Mutating an antibody Fv against a TFIIS-type domain-containing protein

The target is a TFIIS-type domain-containing protein from Christensenellaceae: MANFFGKDGKQLTDEELEQAVGGLTFTEGSSFFKLMMQKKCSHCGSIEFTVDAVSQNKDTVYVRCKKCGTVYDLENK

The starting baseline has heavy (HC) and light (LC) chains, each numbered sequentially: VH: EVQLVESGGGLMRPGGSLKLSCAASGFTFSDYSMSWVRQTPEKRLEWVAYIFLDGSYTYYADTEKGRFTISRDNAKNTLYLQLSSLKIEDTAMYYCVRLAEYTYHADYWGQGTSVTVSS VL: DIKMTQSPSSMYASLGERVTFTCKASQDVFIYVSWFQQRPGKSPKTLIYRTSTLADGVPSRFSGSGSGQDYSLTISSLEYEDMGVYFCLQDRYYPPTFGGGTKLELK

The two are predicted to dock like this:
Amino acid sequence: MANFFGKDGKQLTDEELEQAVGGLTFTEGSSFFKLMMQKKCSHCGSIEFTVDAVSQNKDTVYVRCKKCGTVYDLENK
Amino acid sequence: EVQLVESGGGLMRPGGSLKLSCAASGFTFSDYSMSWVRQTPEKRLEWVAYIFLDGSYTYYADTEKGRFTISRDNAKNTLYLQLSSLKIEDTAMYYCVRLAEYTYHADYWGQGTSVTVSS
Amino acid sequence: DIKMTQSPSSMYASLGERVTFTCKASQDVFIYVSWFQQRPGKSPKTLIYRTSTLADGVPSRFSGSGSGQDYSLTISSLEYEDMGVYFCLQDRYYPPTFGGGTKLELK
């Protein structure tokens, strides 16, 4: 399962991640929870990401692969 | 104080080889991913290569793929770029660039080392 | 590759004037734009990253903004030391790509 990190380099707990992604529904079993927890970098295969930003309307989370720096937009659809 | 000092540039003929070095000081070198960026005589900036903080991952611009090798020696706090099969269009100032630990933005640039390839 | 377009290639401004540089991306790069200053004879120096975040040690007269495809760098009051070339960069997509630069000259 993917691991998400804050801007200070500290790994986010599920509660911290839910708070960081704002008004998105982030519950176990949701399609968005599954999307985030199953994320793997298609460029280098890493499962470690920093959370860079959430879109203004809070439907997209931007994450960066901690190994290669590739950015992904994770959409709550 | 963060310092990045490149060396090893020079005048070369097409087809030649050259190894650039970047000596790092003032920070824990092994905590940072690094890149090489070059500036052509026309002043265009071009990203060249990337290396992960432990050296386990590298990525290259398509224009020099297979001809250049980025490497690092964390025990010596040194970044390298091996240039091979040099072309006239490789003429540039080559900059060593530190990438910030979590945001990956270029945060420090070296002074540059000049590579000129001419026949 | 994402093309970053900076125009014009040169600007003229007077000391104390407000100066705005623009950069257009060929597609949406969200927040992933940086700005660099290159003074005559010097290496580039990072001014702004993540569109609007001021790099350490950069004077507060510099600011950045933008979204989507359109980004700008502003100097609120031009000082003599601000002469040089200004570059933008996107790093949303591989490979990272630079704009062609805008040279700032005094009137």
């Amino acid at each position: 399962m993917a691991n998400f990190f804050g801007k200070d380099g500290k790994q986010l707990t599920d509660e911290e991640l839910e708070q960081a992604v704002g008004g998105l529904t982030f519950t176990e079993g949701s399609s968005f929870f599954k999307l985030m927890m199953q994320k793997k970098c298609s460029h280098c295969g890493s499962i470690e990401f920093t959370v860079d930003a959430v879109s203004q309307n809070k439907d997209t989370v931007y994450v960066r692969c901690k190994k290669c720096g590739t950015v992904y937009d994770l959409e709550n659809k | 104080e963060v310092q990045l000092v490149e060396s090893g540039g020079g005048l070369m003929r097409p087809g030649g080889s050259l190894k650039l070095s970047c000596a790092a000081s003032g920070f824990t070198f092994s905590d940072y991913s690094m890149s090489w960026v070059r500036q052509t005589p026309e002043k265009r900036l071009e990203w060249v290569a990337y290396i992960f903080l432990d050296g386990s991952y590298t990525y290259y611009a398509d224009t020099e793929k297979g001809r250049f090798t980025i490497s690092r020696d964390n025990a010596k706090n040194t970044l390298y770029l091996q240039l091979s099969s040099l072309k006239i269009e490789d003429t540039a100032m080559y900059y060593c660039v530190r990438l910030a630990e979590y945001t990956y933005h270029a945060d420090y640039w070296g002074q540059g080392t000049s590579v000129t390839v001419s026949s | 590759d994402i093309k970053m377009t900076q125009s014009p290639s040169s600007m003229y401004a007077s000391l104390g004037e407000r100066v705005t540089f623009t950069c257009k991306a060929s597609q949406d790069v969200f927040i992933y734009v940086s700005w660099f200053q290159q003074r005559p004879g010097k290496s580039p120096k990072t001014l702004i990253y993540r569109t609007s975040t001021l790099a350490d040690g950069v004077p507060s007269r510099f600011s950045g903004s933008g979204s989507g495809q359109d980004y700008s760098l502003t100097i609120s009051s031009l000082e003599y030391e601000d002469m040089g070339v200004y570059f933008c960069l996107q790093d949303r997509y591989y490979p990272p790509t630079f704009g062609g630069g805008t040279k700032l000259e005094l009137k």

Every structure and binding effect described here is computed rather than measured.

Q: Do HC Y102F, HC Y104E and LC F30L together compromise recognition of the target?

A: Yes, predicted recognition suffers badly, and the baseline stays. No reliable binding geometry emerges. HC Tyr104 normally lies against target Arg64 and Gly69, so losing its ring may matter, but the mutations cannot be separated.

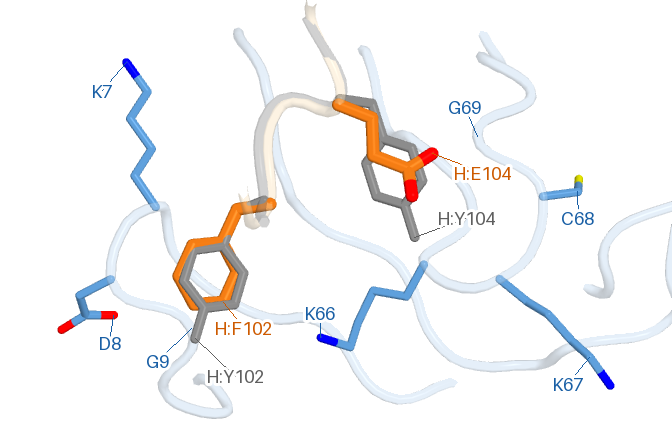
HC Y102F and Y104E overlaid on the baseline pose, with old side chains gray, new ones orange, and target Lys7 to Gly9 and Lys66 to Gly69 blue. In every panel, a dashed line is a polar contact in that particular model; the text follows the consensus of the predictions, so the two can differ.

Q: How is binding affected by HC Y104F, LC R50H and LC Y94K?

A: Positively, the prediction says, and this variant becomes the baseline. HC Phe104 keeps the ring packing but loses a hydrogen bond to target Lys66. LC His50 gives up a salt bridge to target Asp52 while removing a positive charge near target Arg64. LC Lys94 retains the hydrogen bond to the target's Cys68 backbone and adds one to Thr70. Less repulsion or the new bond could explain the gain.

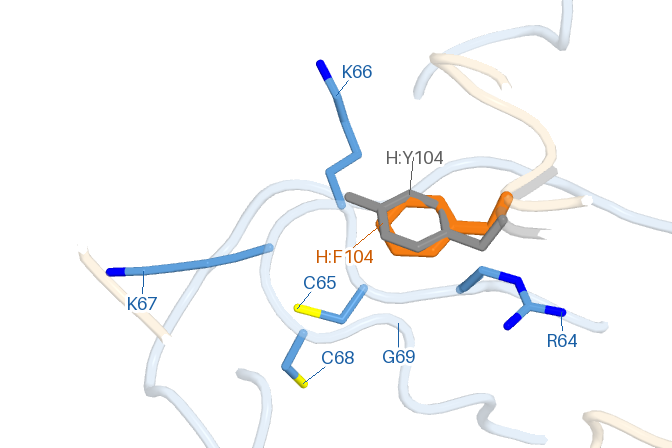
HC Y104F beside target Arg64 to Gly69.

Q: Does HC F52W tend to improve or spoil binding?

A: It seems to do neither in the model, so Phe52 stays. The larger ring reaches target Lys66 as well as Lys67, but HC Tyr57 and Tyr102 lose contacts, perhaps cancelling any benefit.

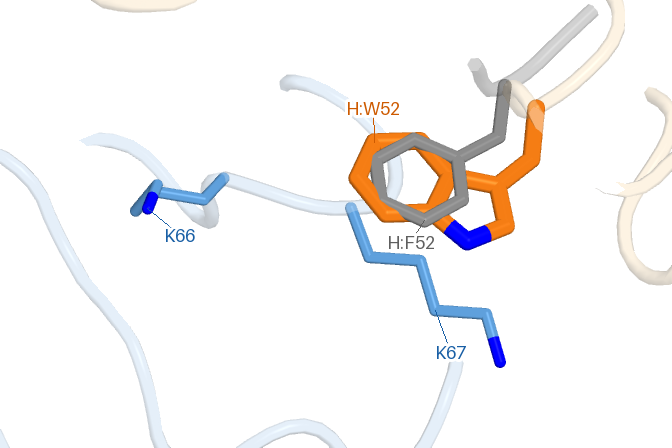
HC F52W with target Lys66 and Lys67.

Q: Does LC R92P compromise recognition?

A: Yes, predicted recognition weakens, and Arg92 stays. Proline still touches target Val71 but cannot form the salt bridge to Asp73, the likely cost.

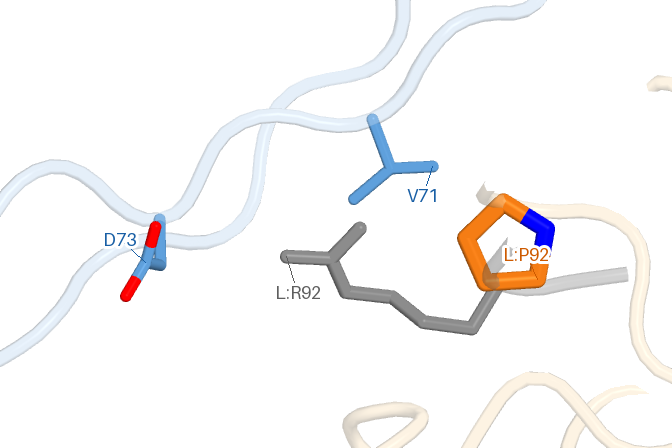
LC R92P with target Val71 and Asp73.

Q: How is binding affected by HC S33H?

A: Predicted binding improves, and His33 joins the baseline. Serine makes no lasting contact, whereas histidine grazes target Lys66, and LC His50 gains a hydrogen bond to target Lys7. The benefit may be partly indirect.

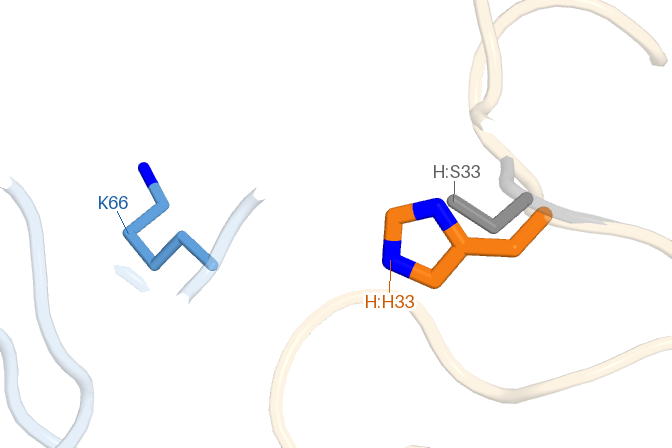
HC S33H near target Lys66.

Q: Could you tell me whether LC Y32E improves or spoils binding?

A: It is predicted to spoil it severely, so Tyr32 stays. The tyrosine hydrogen-bonds to target Asp52 and rests against Tyr62, Arg64 and Val71. Glutamate yields no dependable complex, plausibly because it removes the ring and brings negative charge near Asp52.

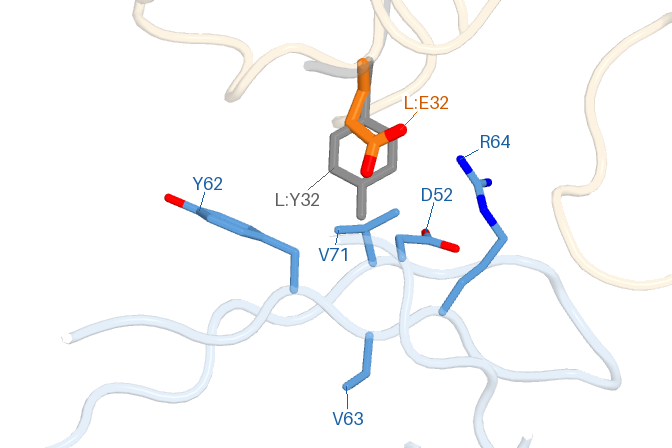
LC Y32E overlaid on the baseline pose, with target Asp52, Tyr62, Arg64 and Val71.

Q: Do HC F52S, LC Y32H and LC D91N compromise recognition?

A: Yes, modelled recognition falls sharply, and none is kept. HC Ser52 only brushes target Lys67. LC His32 holds target Asp52 but loses the tyrosine's wider packing, while LC Asn91 trades the salt bridge to target Arg64 for a backbone hydrogen bond. Any of these losses could contribute.

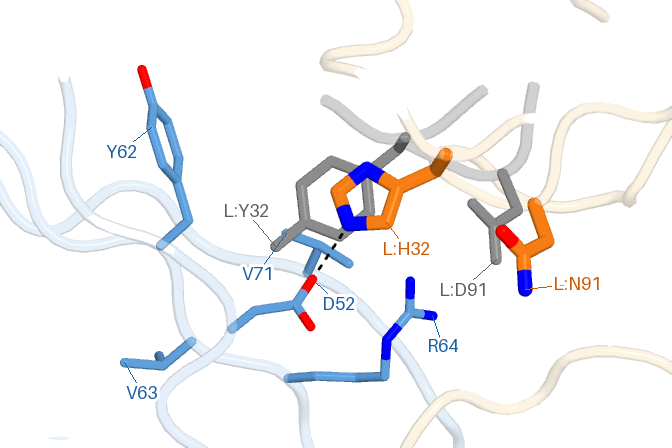
LC Y32H and D91N with target Asp52, Tyr62, Arg64 and Val71.

Q: What does HC F52N do to binding?

A: It lowers predicted binding, so Phe52 remains. Asparagine still meets target Lys67, but probably covers the lysine's hydrocarbon stem less well than an aromatic ring. HC Tyr102 also loses touch with target Lys66.

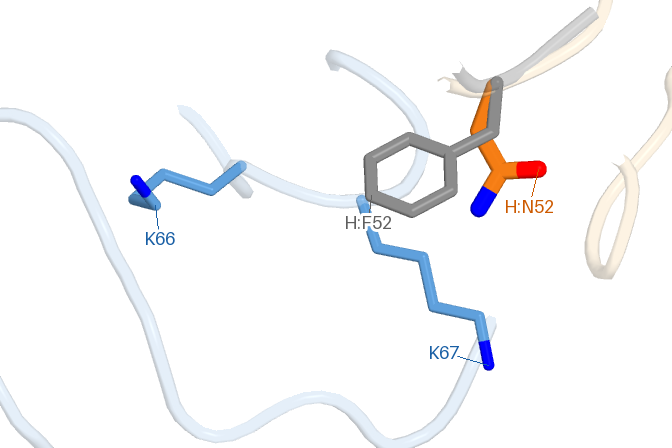
HC F52N with target Lys66 and Lys67.

Q: Does LC F30I tend to help or harm binding?

A: It helps in the prediction, and Ile30 enters the baseline. Both side chains touch target Tyr62. Nearby, LC Ile31 gains contact with target Asp52 as LC His50 loses it, and LC Tyr32 leaves target Tyr62. The smaller residue may let the loop settle better, though the contacts give no clear explanation.

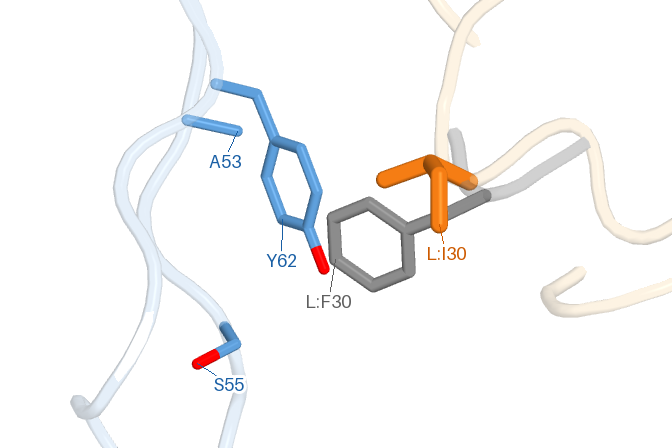
LC F30I with target Ala53, Ser55 and Tyr62.

Q: Do HC Y50H, HC Y57L and LC Y32R compromise recognition?

A: Yes, predicted recognition is far poorer, with no trustworthy bound structure, and the baseline stands. The original HC tyrosines engage target Cys44, Lys67 and Cys68. An arginine at LC position 32 might also repel target Arg64, but no single mutation can be blamed.

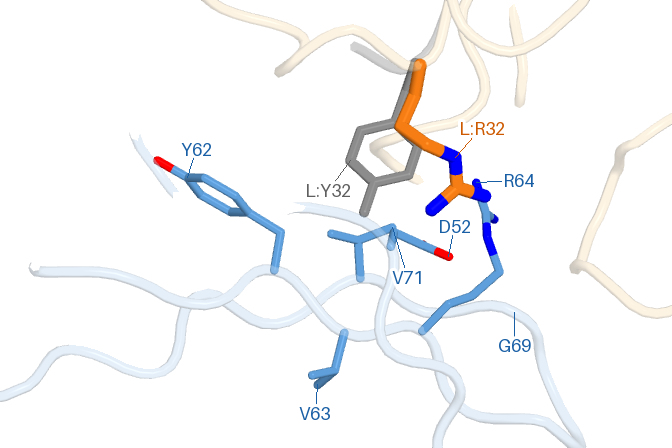
LC Y32R overlaid on the baseline pose, with target Asp52, Tyr62, Arg64 and Val71.

Q: How is binding affected by HC Y32H?

A: It isn't, really, in the model, and the baseline is unchanged. Neither residue makes a steady contact with the target, which probably explains the indifference.

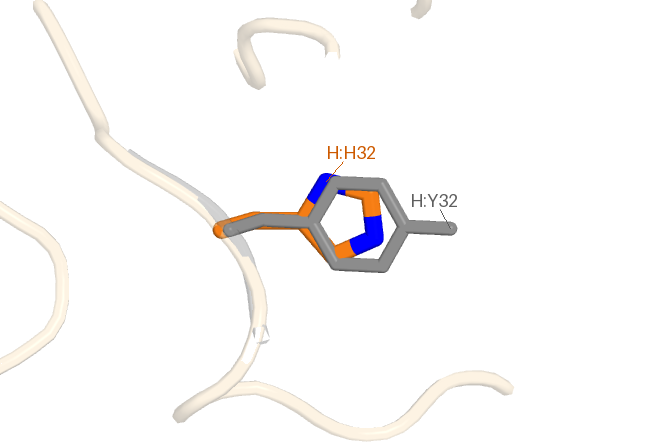
HC Y32H, with no target residue close enough to draw.

Q: Would you expect HC Y50K to improve or spoil binding?

A: It spoils predicted binding badly and is dropped. Tyrosine hydrogen-bonds to the backbone of target Lys67; lysine bonds to that of Cys68 instead, and HC Tyr57 loses target Cys44 and Lys67. The ring may help position its neighbour, and added positive charge may be unwelcome beside Lys67.

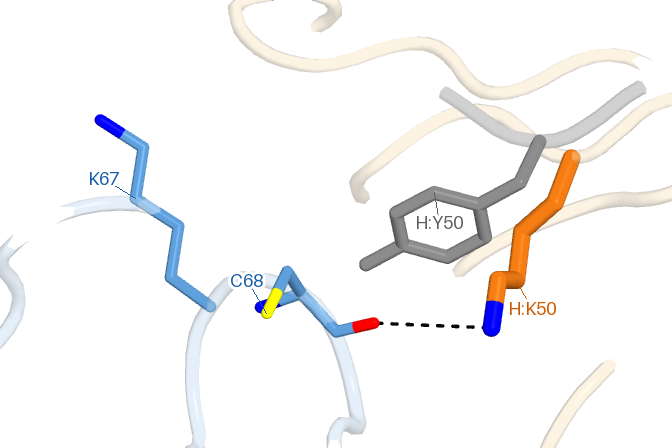
HC Y50K with target Lys67 and Cys68.

Q: Does LC R92K compromise recognition?

A: No, predicted recognition is essentially unaffected, and Arg92 stays. Lysine preserves both the packing against target Val71 and the salt bridge to Asp73. Set beside the proline result, this suggests that positive charge is what counts.

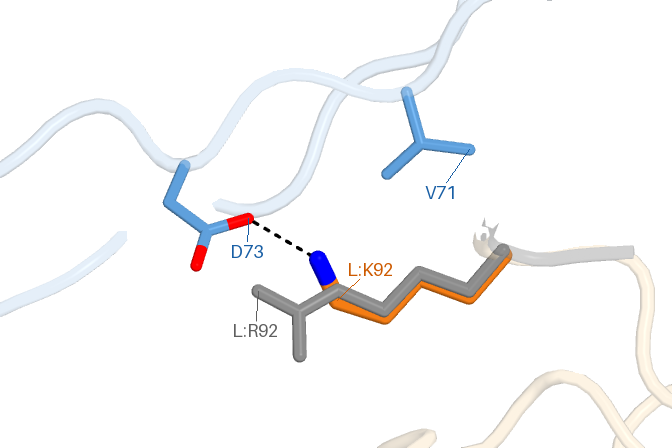
LC R92K with target Val71 and Asp73.

Q: How does binding respond to HC Y50K, HC Y57S and LC H50G?

A: Predicted binding drops steeply, and the baseline holds. HC Lys50 again switches to target Cys68, HC Ser57 merely skims target His43, and LC Gly50 loses target Lys7. LC Lys94 also loses its hydrogen bonds, and new HC contacts apparently fail to compensate. HC Y50K is very damaging alone, so the others' share is unclear.

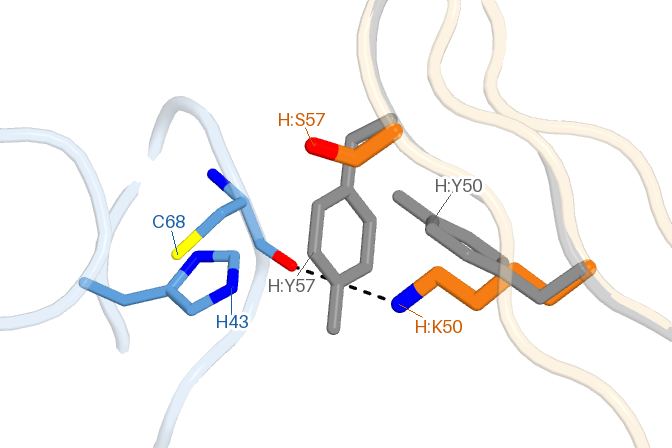
HC Y57S and Y50K with target His43 and Cys68, the old binder overlaid on the new pose.

Q: Does HC Y102G tend to improve or spoil binding?

A: Neither, by the prediction, so Tyr102 stays. Glycine gives up target Asp8 and Gly9 and scarcely reaches Lys66, while HC His33, HC Phe104 and LC Asp91 gain contacts. Either the ring contributes little or these gains offset its loss.

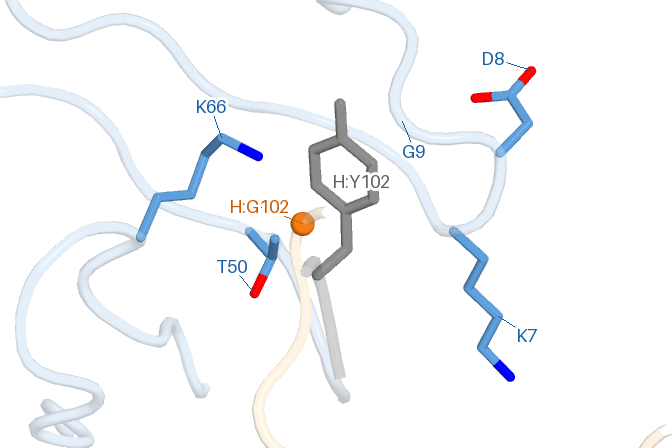
HC Y102G with target Lys7, Asp8, Gly9, Thr50 and Lys66.

Q: Does LC I30V compromise recognition?

A: No, computed recognition is about the same, and Ile30 stays. Valine still reaches target Tyr62, so a small branched side chain appears sufficient.

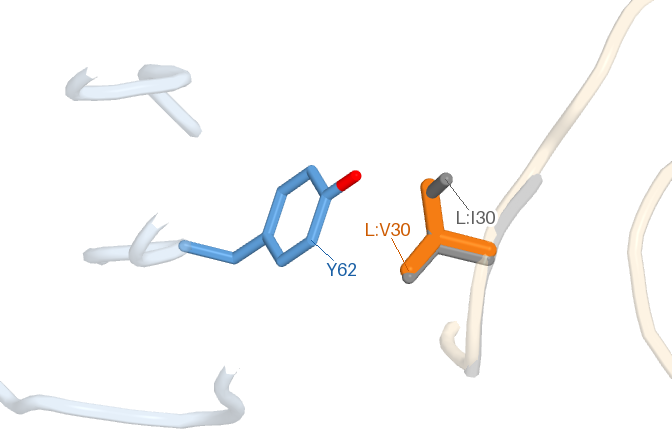
LC I30V beside target Tyr62.

Q: How is binding affected by LC I31L?

A: Negatively, in the model, so Ile31 stays. Isoleucine sits against target Asp52 and Ala53, while leucine keeps neither contact. The two are the same size, which points to where the side chain branches.

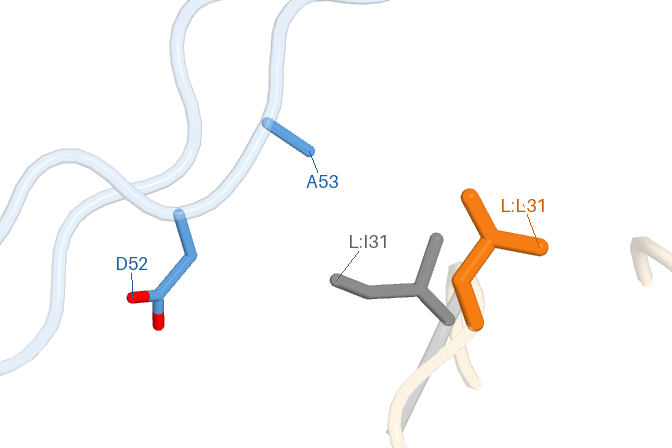
LC I31L with target Asp52 and Ala53.

Q: Could you say whether HC F104Y improves or spoils binding?

A: It is predicted to do neither, and Phe104 stays. Tyrosine keeps the same packing and adds hydrogen bonds to the backbone of target Lys66, Lys67 and Gly69, which may only repay the cost of taking its hydroxyl out of water. This reversal suggests that the earlier gain involving HC Y104F owes more to the accompanying LC mutations.

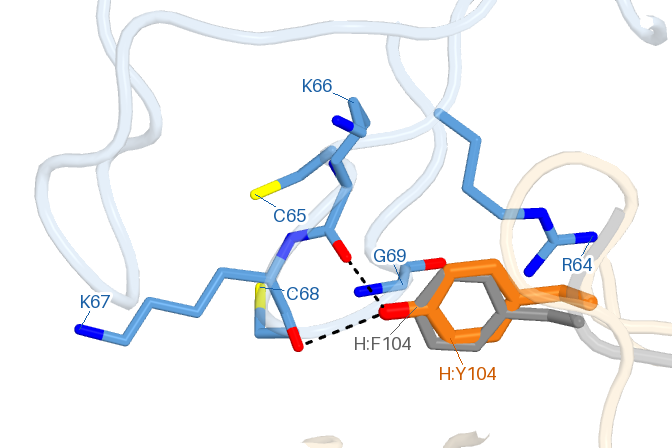
HC F104Y beside target Arg64 to Gly69.

The best design, predicted to bind far better than the start, carries HC S33H and Y104F with LC F30I, R50H and Y94K: VH: EVQLVESGGGLMRPGGSLKLSCAASGFTFSDYHMSWVRQTPEKRLEWVAYIFLDGSYTYYADTEKGRFTISRDNAKNTLYLQLSSLKIEDTAMYYCVRLAEYTFHADYWGQGTSVTVSS VL: DIKMTQSPSSMYASLGERVTFTCKASQDVIIYVSWFQQRPGKSPKTLIYHTSTLADGVPSRFSGSGSGQDYSLTISSLEYEDMGVYFCLQDRYKPPTFGGGTKLELK

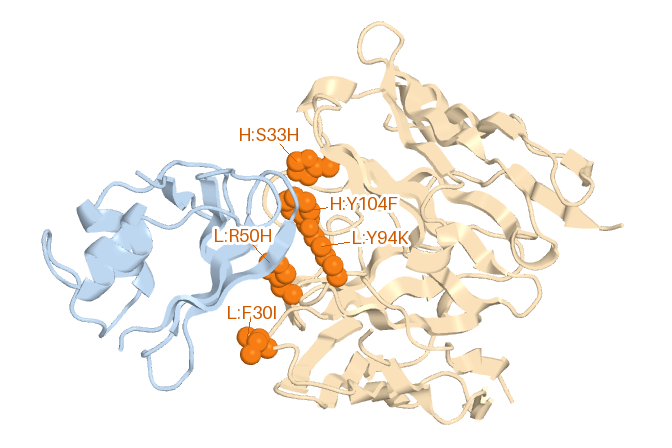
The final complex, with the target pale blue, the binder pale orange and side chains that differ from the start as orange spheres.

The predictions favor aromatic rings along the target's Arg64 to Gly69 stretch: tyrosine at HC 50, phenylalanine or tryptophan at HC 52, and phenylalanine or tyrosine at HC 104. HC Tyr57 packs here too, though it is never changed alone. Histidine helps at HC 33, while HC 32 and 102 appear tolerant.

On the LC side, they favor Tyr32 against target Asp52, Arg64 and Val71, isoleucine or valine at LC 30, isoleucine at LC 31, and a positive charge at LC 92 facing target Asp73. LC Asp91, which pairs with target Arg64, and LC His50 and Lys94 have support only from combined mutations. The predictions argue against glutamate at LC 32, lysine at HC 50, small polar residues at HC 52, leucine at LC 31 and proline at LC 92.